Interviewer: The target is a two-component system response regulator from Intrasporangiaceae: MGRGAMRIVVCDDHRLLLEALGASLEARGHDVVALTLAPDAAVAAVAEYAPDVCLIDLHFPDGTSLEAVRVLTARHPGTKVVVLSATADPQAVVGALSVGAAGFLCKAMSLDAICLMLDRAVEGQVAVEATLLQRAFLPPSAHDPLWALRFLTDREWDVLWCITRGLATQQIAHRLGVQNSTARTHVQNLLTKLGVHSRLEAAALLADHGSAAIWPARLRA

The starting nanobody, numbered sequentially along its chain, is: QVQLVESGGGLVQAGGSLRLSCAASGITFEDYFLGWYRQAPGKERELVAGIIGKEASTYYADSVKGRFTISRDNAKNTVYLQMNSLKPEDTAVYYCAAFYLGDPSKSYWGQGTQVTVSS

The predicted pose of the binder on its target:
């Protein structure tokens, strides 16, 4: 006794693909209540049929469907809008989710995988393939080589300052008011947090990408 | 000012449970992707669970599906991660993050809370 049957509006400007997708969804027990060729027709069909899901292509001759997705999600909260795209683009995923889409699927997926994802969307889960979602919401470490500095404690900033000044562990311990073994642990924890393997690599990271402005005010000259 | 503060980490035996909390200020949850990330020593940070949008749609990494539950309480401005059936492989620093959906390069992160699972 599955909950499997969904009422679905499908929207794509490629007629043969649209018809094949519709037939395939019906073969799997779903009710395709409308096949539409343009985003404004999808908006009208959702208003008329109140489906569980609107499965809509991202690209159309006149532009993207994102404005239609925004309208659908604002006006028809009972309908989950899932974007279907030929490409797995993390920026497009963010765009779709930001206008209220319940998911973003690649056309290269099997029909069985698409149906499972539509079930997820109806159940309140994000219907985006796991690796694509992780790429869409990654830490920006590739865009900011000093990303990890945002997570340093005041003590870790002090240790980093000492390292860039070339202080030995003993000098670091003295400056922090701690034992040598404690200073060694602070250094190792800092290196781990920065994702580097040595004091030299930490210093090089700051030399290659740093400026006076990155330091807390208390550590600036 | 946006601020995220994690709590609830600690040492726990394998098979045990922990509940992480992330107190947020300065954001409206509906405008953000809210995620729990973890970073084990020597590994890259990975997305563990997420919650997004007005309807609070959820995501879970395969490695934690069925064991972890993300939730949010909009009235308390707090995001939770309930972690059950913990394994030594779950040992990591856990971070709460908020990505602004209007511009995801604007992200905000907590300082992290250590979770250690002993065998």
């Amino acid at each position: 006794m599955g909950r499997g049957a969904m009422r679905i509006v499908v929207c794509d400007d490629h007629r043969l693909l649209l018809e094949a997708l519709g037939a395939s969804l019906e073969a799997r027990g779903h009710d395709v209540v409308a096949l539409t060729l343009a985003p404004d027709a999808a908006v009208a069909a959702v208003a008329e049929y109140a489906p569980d899901v609107c499965l809509i292509d991202l690209h159309f001759p006149d532009g993207t469907s994102l404005e239609a997705v925004r309208v659908l999600t604002a006006r028809h909260p009972g309908t989950k809008v899932v974007v279907l795209s030929a490409t797995a683009d993390p920026q497009a995923v963010v765009g779709a989710l930001s206008v209220g889409a319940a998911g973003f699927l690649c056309k290269a997926m099997s029909l069985d995988a698409i149906c499972l994802m539509l079930d997820r969307a109806v159940e309140g889960q994000v219907a985006v393939e796991a690796t694509l979602l992780q790429r869409a919401f990654l830490p920006p470490s590739a865009h900011d080589p000093l990303w990890a500095l945002r997570f340093l404690t005041d003590r870790e900033w002090d240790v980093l300052w000492c390292i860039t000044r070339g202080l030995a562990t003993q000098q670091i311990a003295h400056r922090l008011g701690v034992q040598n073994s404690t200073a060694r642990t602070h250094v190792q924890n800092l290196l781990t947090k920065l994702g580097v393997h040595s004091r030299l690599e930490a210093a090089a990271l700051l030399a290659d990408h740093g400026s006076a402005a990155i330091w807390p005010a208390r550590l600036r000259a | 000012q946006v601020q995220l503060v994690e709590s609830g980490g600690g040492l726990v035996q394998a098979g045990g449970s922990l509940r992480l909390s992330c107190a947020a200020s300065g954001i409206t949850f509906e405008d953000y992707f809210l995620g729990w990330y973890r970073q084990a020593p020597g590994k890259e940070r990975e997305l563990v669970a997420g919650i997004i949008g007005k309807e609070a749609s959820t995501y879970y990494a395969d490695s934690v599906k069925g064991r972890f539950t993300i939730s949010r309480d909009n009235a308390k401005n707090t995001v939770y991660l309930q972690m059950n059936s913990l394994k030594p492989e779950d040992t990591a620093v856990y971070y709460c993050a908020a990505f602004y959906l209007g511009d995801p390069s604007k992200s905000y992160w907590g300082q992290g809370t250590q979770v250690t699972v002993s065998s």

Designer: All structures and effects on binding here are computed predictions, not measurements.

Interviewer: What happens with Ser107 to Trp, in the binder's CDR3?

Designer: It comes out behind the starting design in the prediction. Serine only grazes the target's Pro140, and with tryptophan the binder cannot be placed reliably. The large ring may be hard to accommodate.

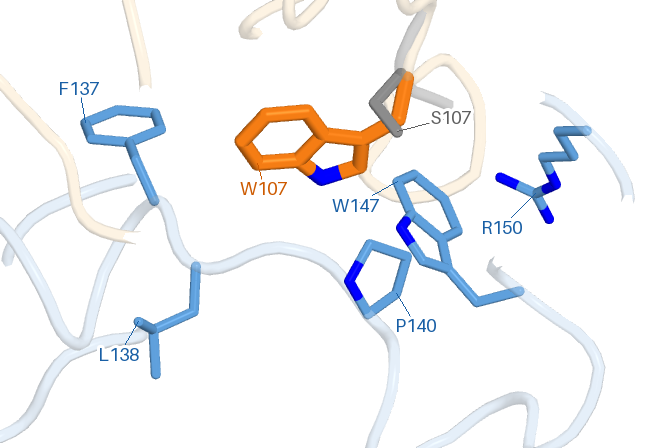
Ser107 to Trp, laid onto the earlier pose, with the old side chain gray, the new one orange and target residues, including Pro140 and Trp147, blue. Dashes in these pictures mark polar contacts in a single prediction; a bond that most other predictions lack is treated as absent in the text.

Interviewer: And Phe33 to Asp in CDR1, together with Thr58 to Asp in CDR2?

Designer: The prediction puts that pair far behind. Phe33 rests against the target's Phe137, while the Thr58 backbone hydrogen-bonds to the backbone of target Gly124 and Val126. No dependable arrangement emerges with the aspartates. Putting a charge against Phe137 is plausibly costly, but the two mutations cannot be separated.

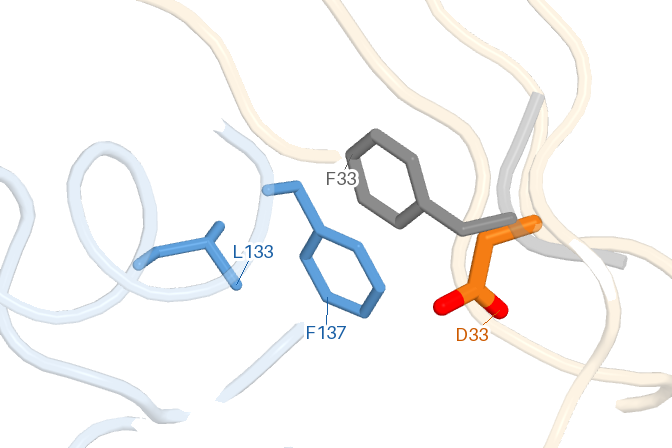
Phe33 to Asp, laid onto the earlier pose, with target Leu133 and Phe137.

Interviewer: How does Ser107 to Lys fare?

Designer: It comes out far behind. A long, charged side chain replaces the small one beside target Pro140, and the binder's position becomes uncertain. Serine's faint contact does not explain so large a drop.

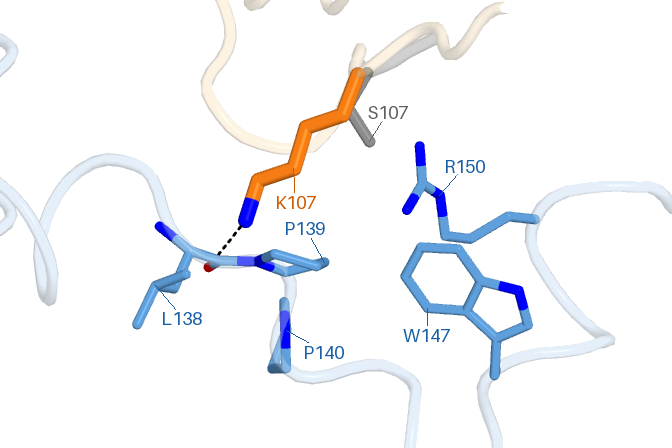
Ser107 to Lys, with target Pro140, Trp147 and Arg150.

Interviewer: What about Leu101 to Val, also in CDR3?

Designer: This design falls far behind in the prediction. Leucine lies against the target's Ser98 and Phe137, and the valine design has no trustworthy placement. Valine is still hydrophobic, but it is shorter and branches nearer the backbone, so shape and reach probably matter.

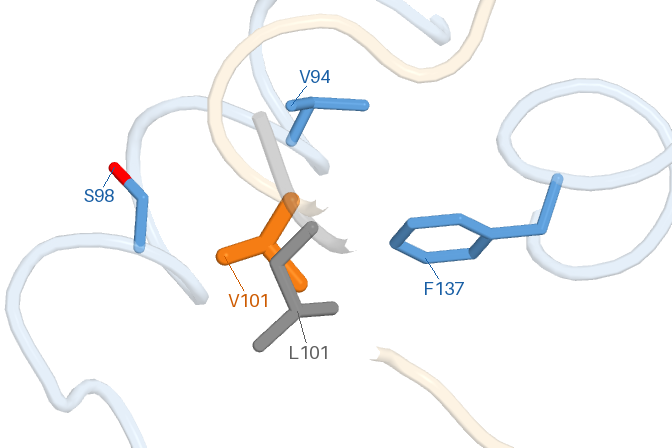
Leu101 to Val, with target Val94, Ser98 and Phe137.

Interviewer: What does Thr58 to Val do?

Designer: It comes out about level with the start, which remains the best design so far. Valine keeps the backbone hydrogen bonds to target Gly124 and Val126, and adds contact with Gln125 for no clear gain. That suggests the backbone matters more here than threonine's hydroxyl.

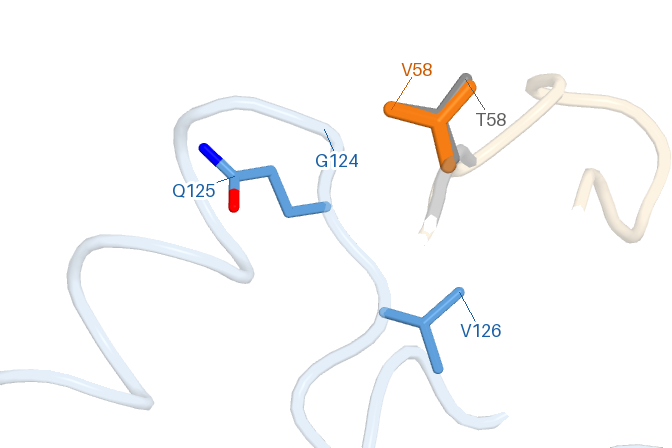
Thr58 to Val, with target Gly124, Gln125 and Val126.

Interviewer: And Leu101 to Tyr?

Designer: Tyrosine lands far behind in the prediction. Leucine's fit against target Ser98 and Phe137 gives way to an uncertain complex. With both a smaller and a larger residue losing, I infer that this spot prefers leucine's size and shape.

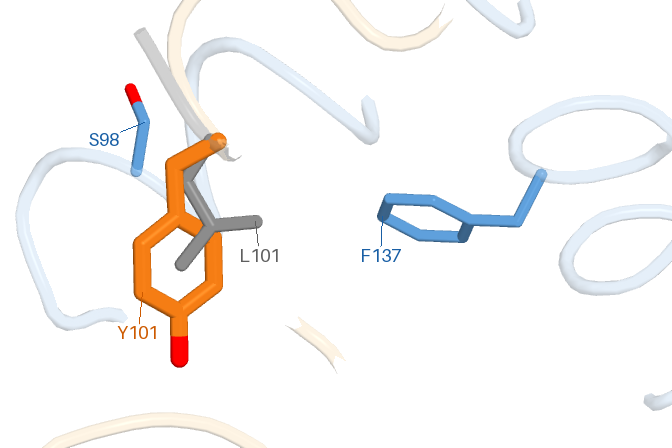
Leu101 to Tyr, with target Ser98 and Phe137.

Interviewer: How about Phe33 to Tyr?

Designer: It comes out far behind. The mutation adds only a hydroxyl to the ring that meets target Phe137, yet the binder has no convincing placement. The hydroxyl may lack room or a hydrogen-bond partner in this hydrophobic patch.

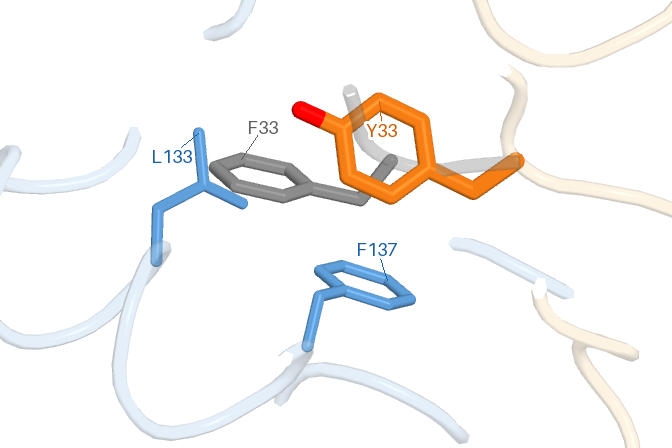
Phe33 to Tyr, with target Leu133 and Phe137.

Interviewer: What comes of pairing Phe99 to Leu with Pro104 to Lys, both in CDR3?

Designer: The prediction leaves them far behind. Phe99 presses on target Phe137 and Leu138, and Pro104 on the target's helical Val94. The new contacts cannot be read reliably. Losing the aromatic ring could be responsible, as could trading rigid proline for a flexible, charged residue.

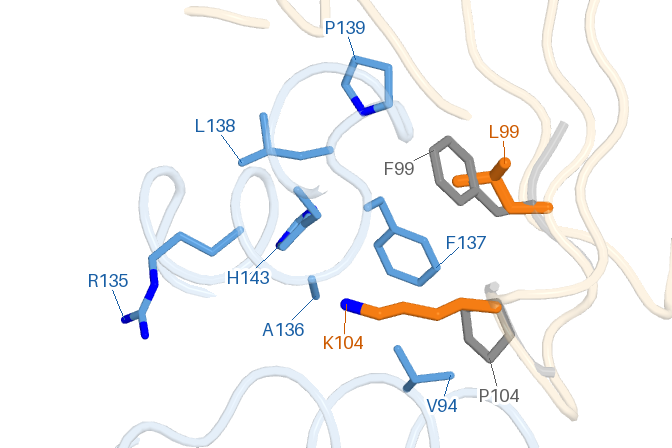
Phe99 to Leu and Pro104 to Lys, with target Val94, Phe137 and Leu138.

Interviewer: And Thr58 to Pro with Phe99 to Tyr?

Designer: That design also comes out far behind, with no settled position on the target. Proline lacks a backbone NH, which could disrupt the pairing with target Gly124 and Val126. Tyrosine brings a polar group to the ring that meets target Phe137 and Leu138. Either or both could be at fault.

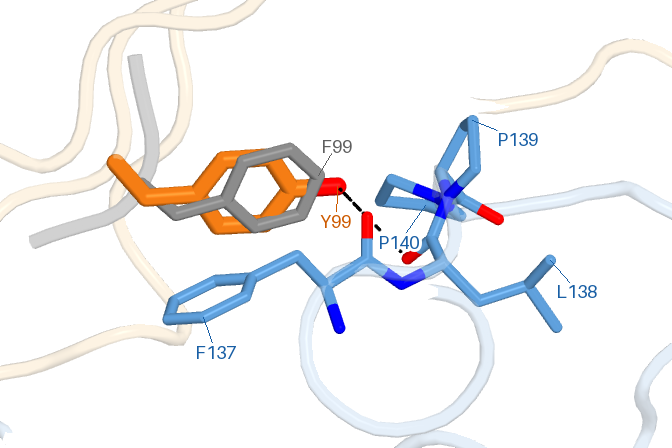
Phe99 to Tyr, with target Phe137, Leu138 and Pro139.

Interviewer: What about Ala56 to Gly with Ser57 to Ala, in CDR2?

Designer: This pair comes out ahead in the prediction and becomes the best design so far, so both mutations carry forward. Ala56 brushes target Gly124, whereas glycine makes no consistent contact. Ser57 sits against target Val126, whereas alanine only skims Gly124, Gln125 and Val126. These lighter contacts do not explain the gain, though smaller residues might let the loop settle more comfortably.

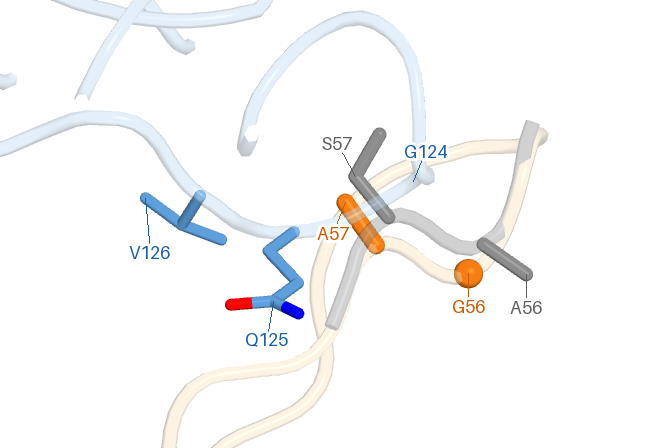
Ala56 to Gly and Ser57 to Ala, with target Gly124, Gln125 and Val126.

Interviewer: From there, how do Glu55 to Trp in CDR2 and Pro104 to Tyr fare?

Designer: They come out behind the best design so far. Glu55, which forms a salt bridge with target Lys80 in the starting design, now only grazes Pro77. Tryptophan instead lies on target Val99 and Gly100. Tyr104 keeps proline's contact with target Val94 and adds Gln91 and Ala136, while the binder's Ile52 gains target Val126. Added contact alone does not ensure better predicted binding, and it is unclear which mutation carries the cost.

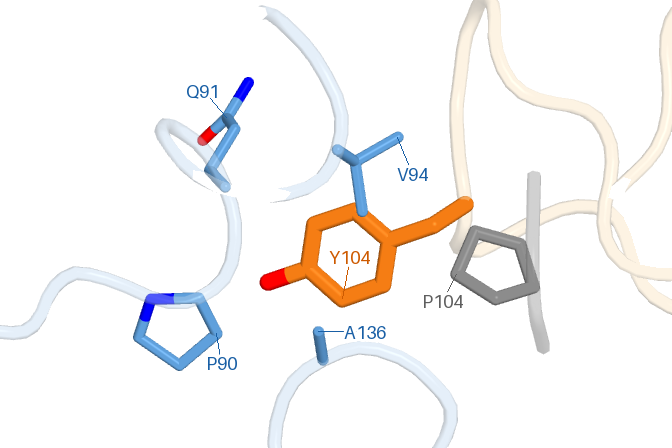
Pro104 to Tyr, with target Gln91, Val94 and Ala136.

Interviewer: And Phe33 to Tyr combined with Phe99 to Val?

Designer: Far behind in the prediction. Both original rings meet target Phe137, with Phe99 also reaching Leu138, and the altered binder cannot be positioned with confidence. Tyr33 already loses heavily alone in the starting design, so valine's share is unknown.

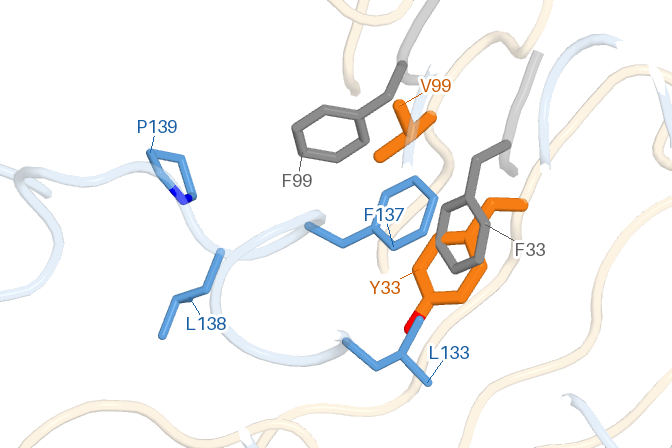
Phe33 to Tyr and Phe99 to Val, with target Leu133, Phe137 and Leu138.

Interviewer: What happens with Ala57 to Ser, keeping Gly56?

Designer: Restoring serine puts the design behind. Both residues touch target Gly124, Gln125 and Val126 only lightly, so the contacts offer no reason. The comparison does show that alanine contributes to the predicted gain when Gly56 is present.

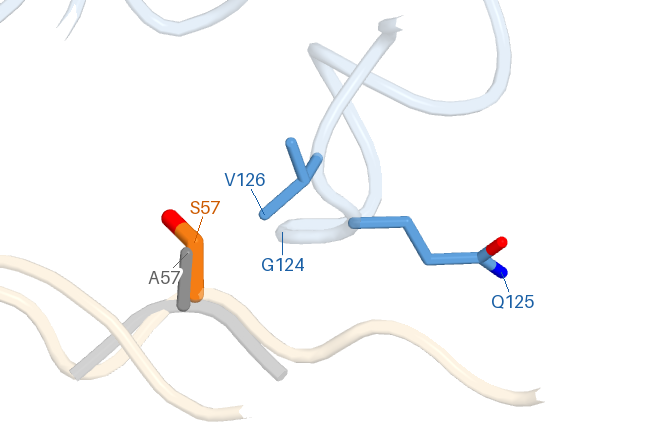
Ala57 to Ser, with target Gly124, Gln125 and Val126.

Interviewer: How about Ser107 to Gly?

Designer: Glycine comes out behind, although neither residue holds a lasting contact with the target in this background. Since tryptophan and lysine also lose, serine may be supporting the shape of CDR3.

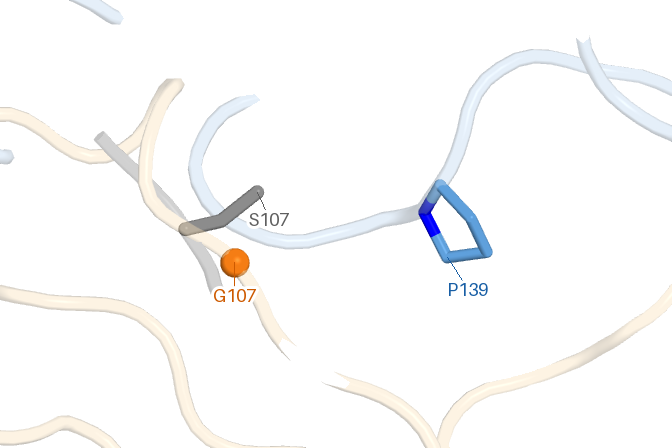
Ser107 to Gly, with target Pro139.

Interviewer: And Glu55 to Thr?

Designer: It comes out far ahead in the prediction and is kept. Where glutamate just brushes target Pro77, threonine nestles against Gly100, and the binder shifts. Its Ile52 trades target Leu97 for Val126, and its Lys54 gains contact with target Ser98 and Val99. Tryptophan also reaches Gly100, but in a design that loses with Tyr104 alongside it. A compact, uncharged residue may let CDR2 seat better at the end of this target helix.

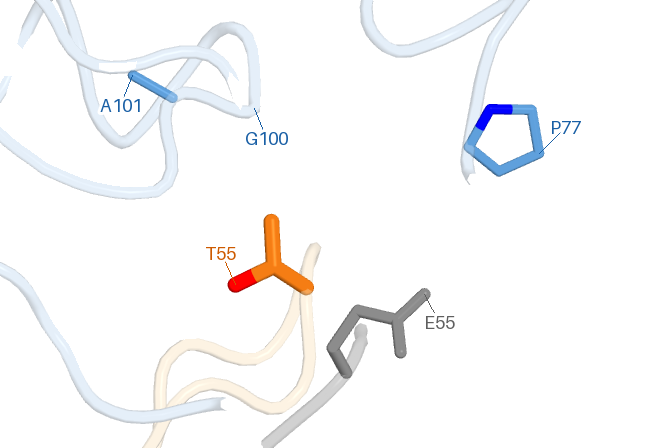
Glu55 to Thr, with target Pro77, Gly100 and Ala101.

Interviewer: Which design is best overall?

Designer: The one carrying Glu55 to Thr, Ala56 to Gly and Ser57 to Ala. It comes out far ahead of the start, with a confidently predicted interface: QVQLVESGGGLVQAGGSLRLSCAASGITFEDYFLGWYRQAPGKERELVAGIIGKTGATYYADSVKGRFTISRDNAKNTVYLQMNSLKPEDTAVYYCAAFYLGDPSKSYWGQGTQVTVSS

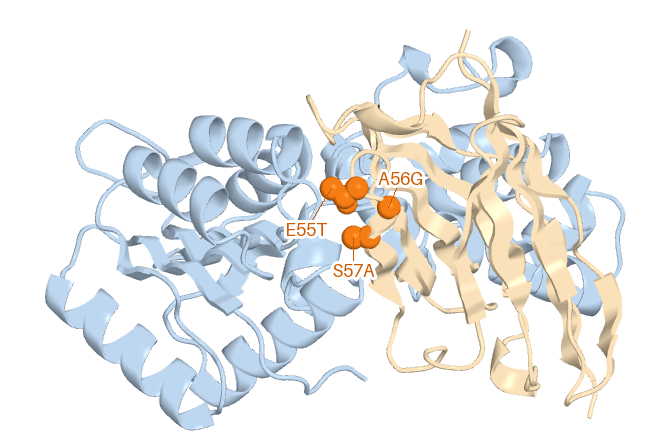
The whole final complex, with the target pale blue, the binder pale orange and side chains that differ from the start as orange spheres.

Interviewer: What does this target want from a binder?

Designer: The predictions favor a closely fitted hydrophobic cluster around target Phe137, formed by the binder's Phe33, Phe99, Leu101 and Pro104. In the framework, Tyr37 hydrogen-bonds to that residue's backbone, while Arg45 and Trp109 cover target Pro139 and Trp147, though these framework positions are untested.

In CDR2, they favor backbone pairing from position 58 to target Gly124 and Val126, with threonine or valine serving about equally. They also favor small, uncharged residues before it, namely Thr55, Gly56 and Ala57.

They argue against adding polarity at binder position 33, resizing Leu101 or replacing Ser107. Changes at Phe99 and Pro104, and aspartate or proline at position 58, also look risky, although that evidence comes only from paired mutations.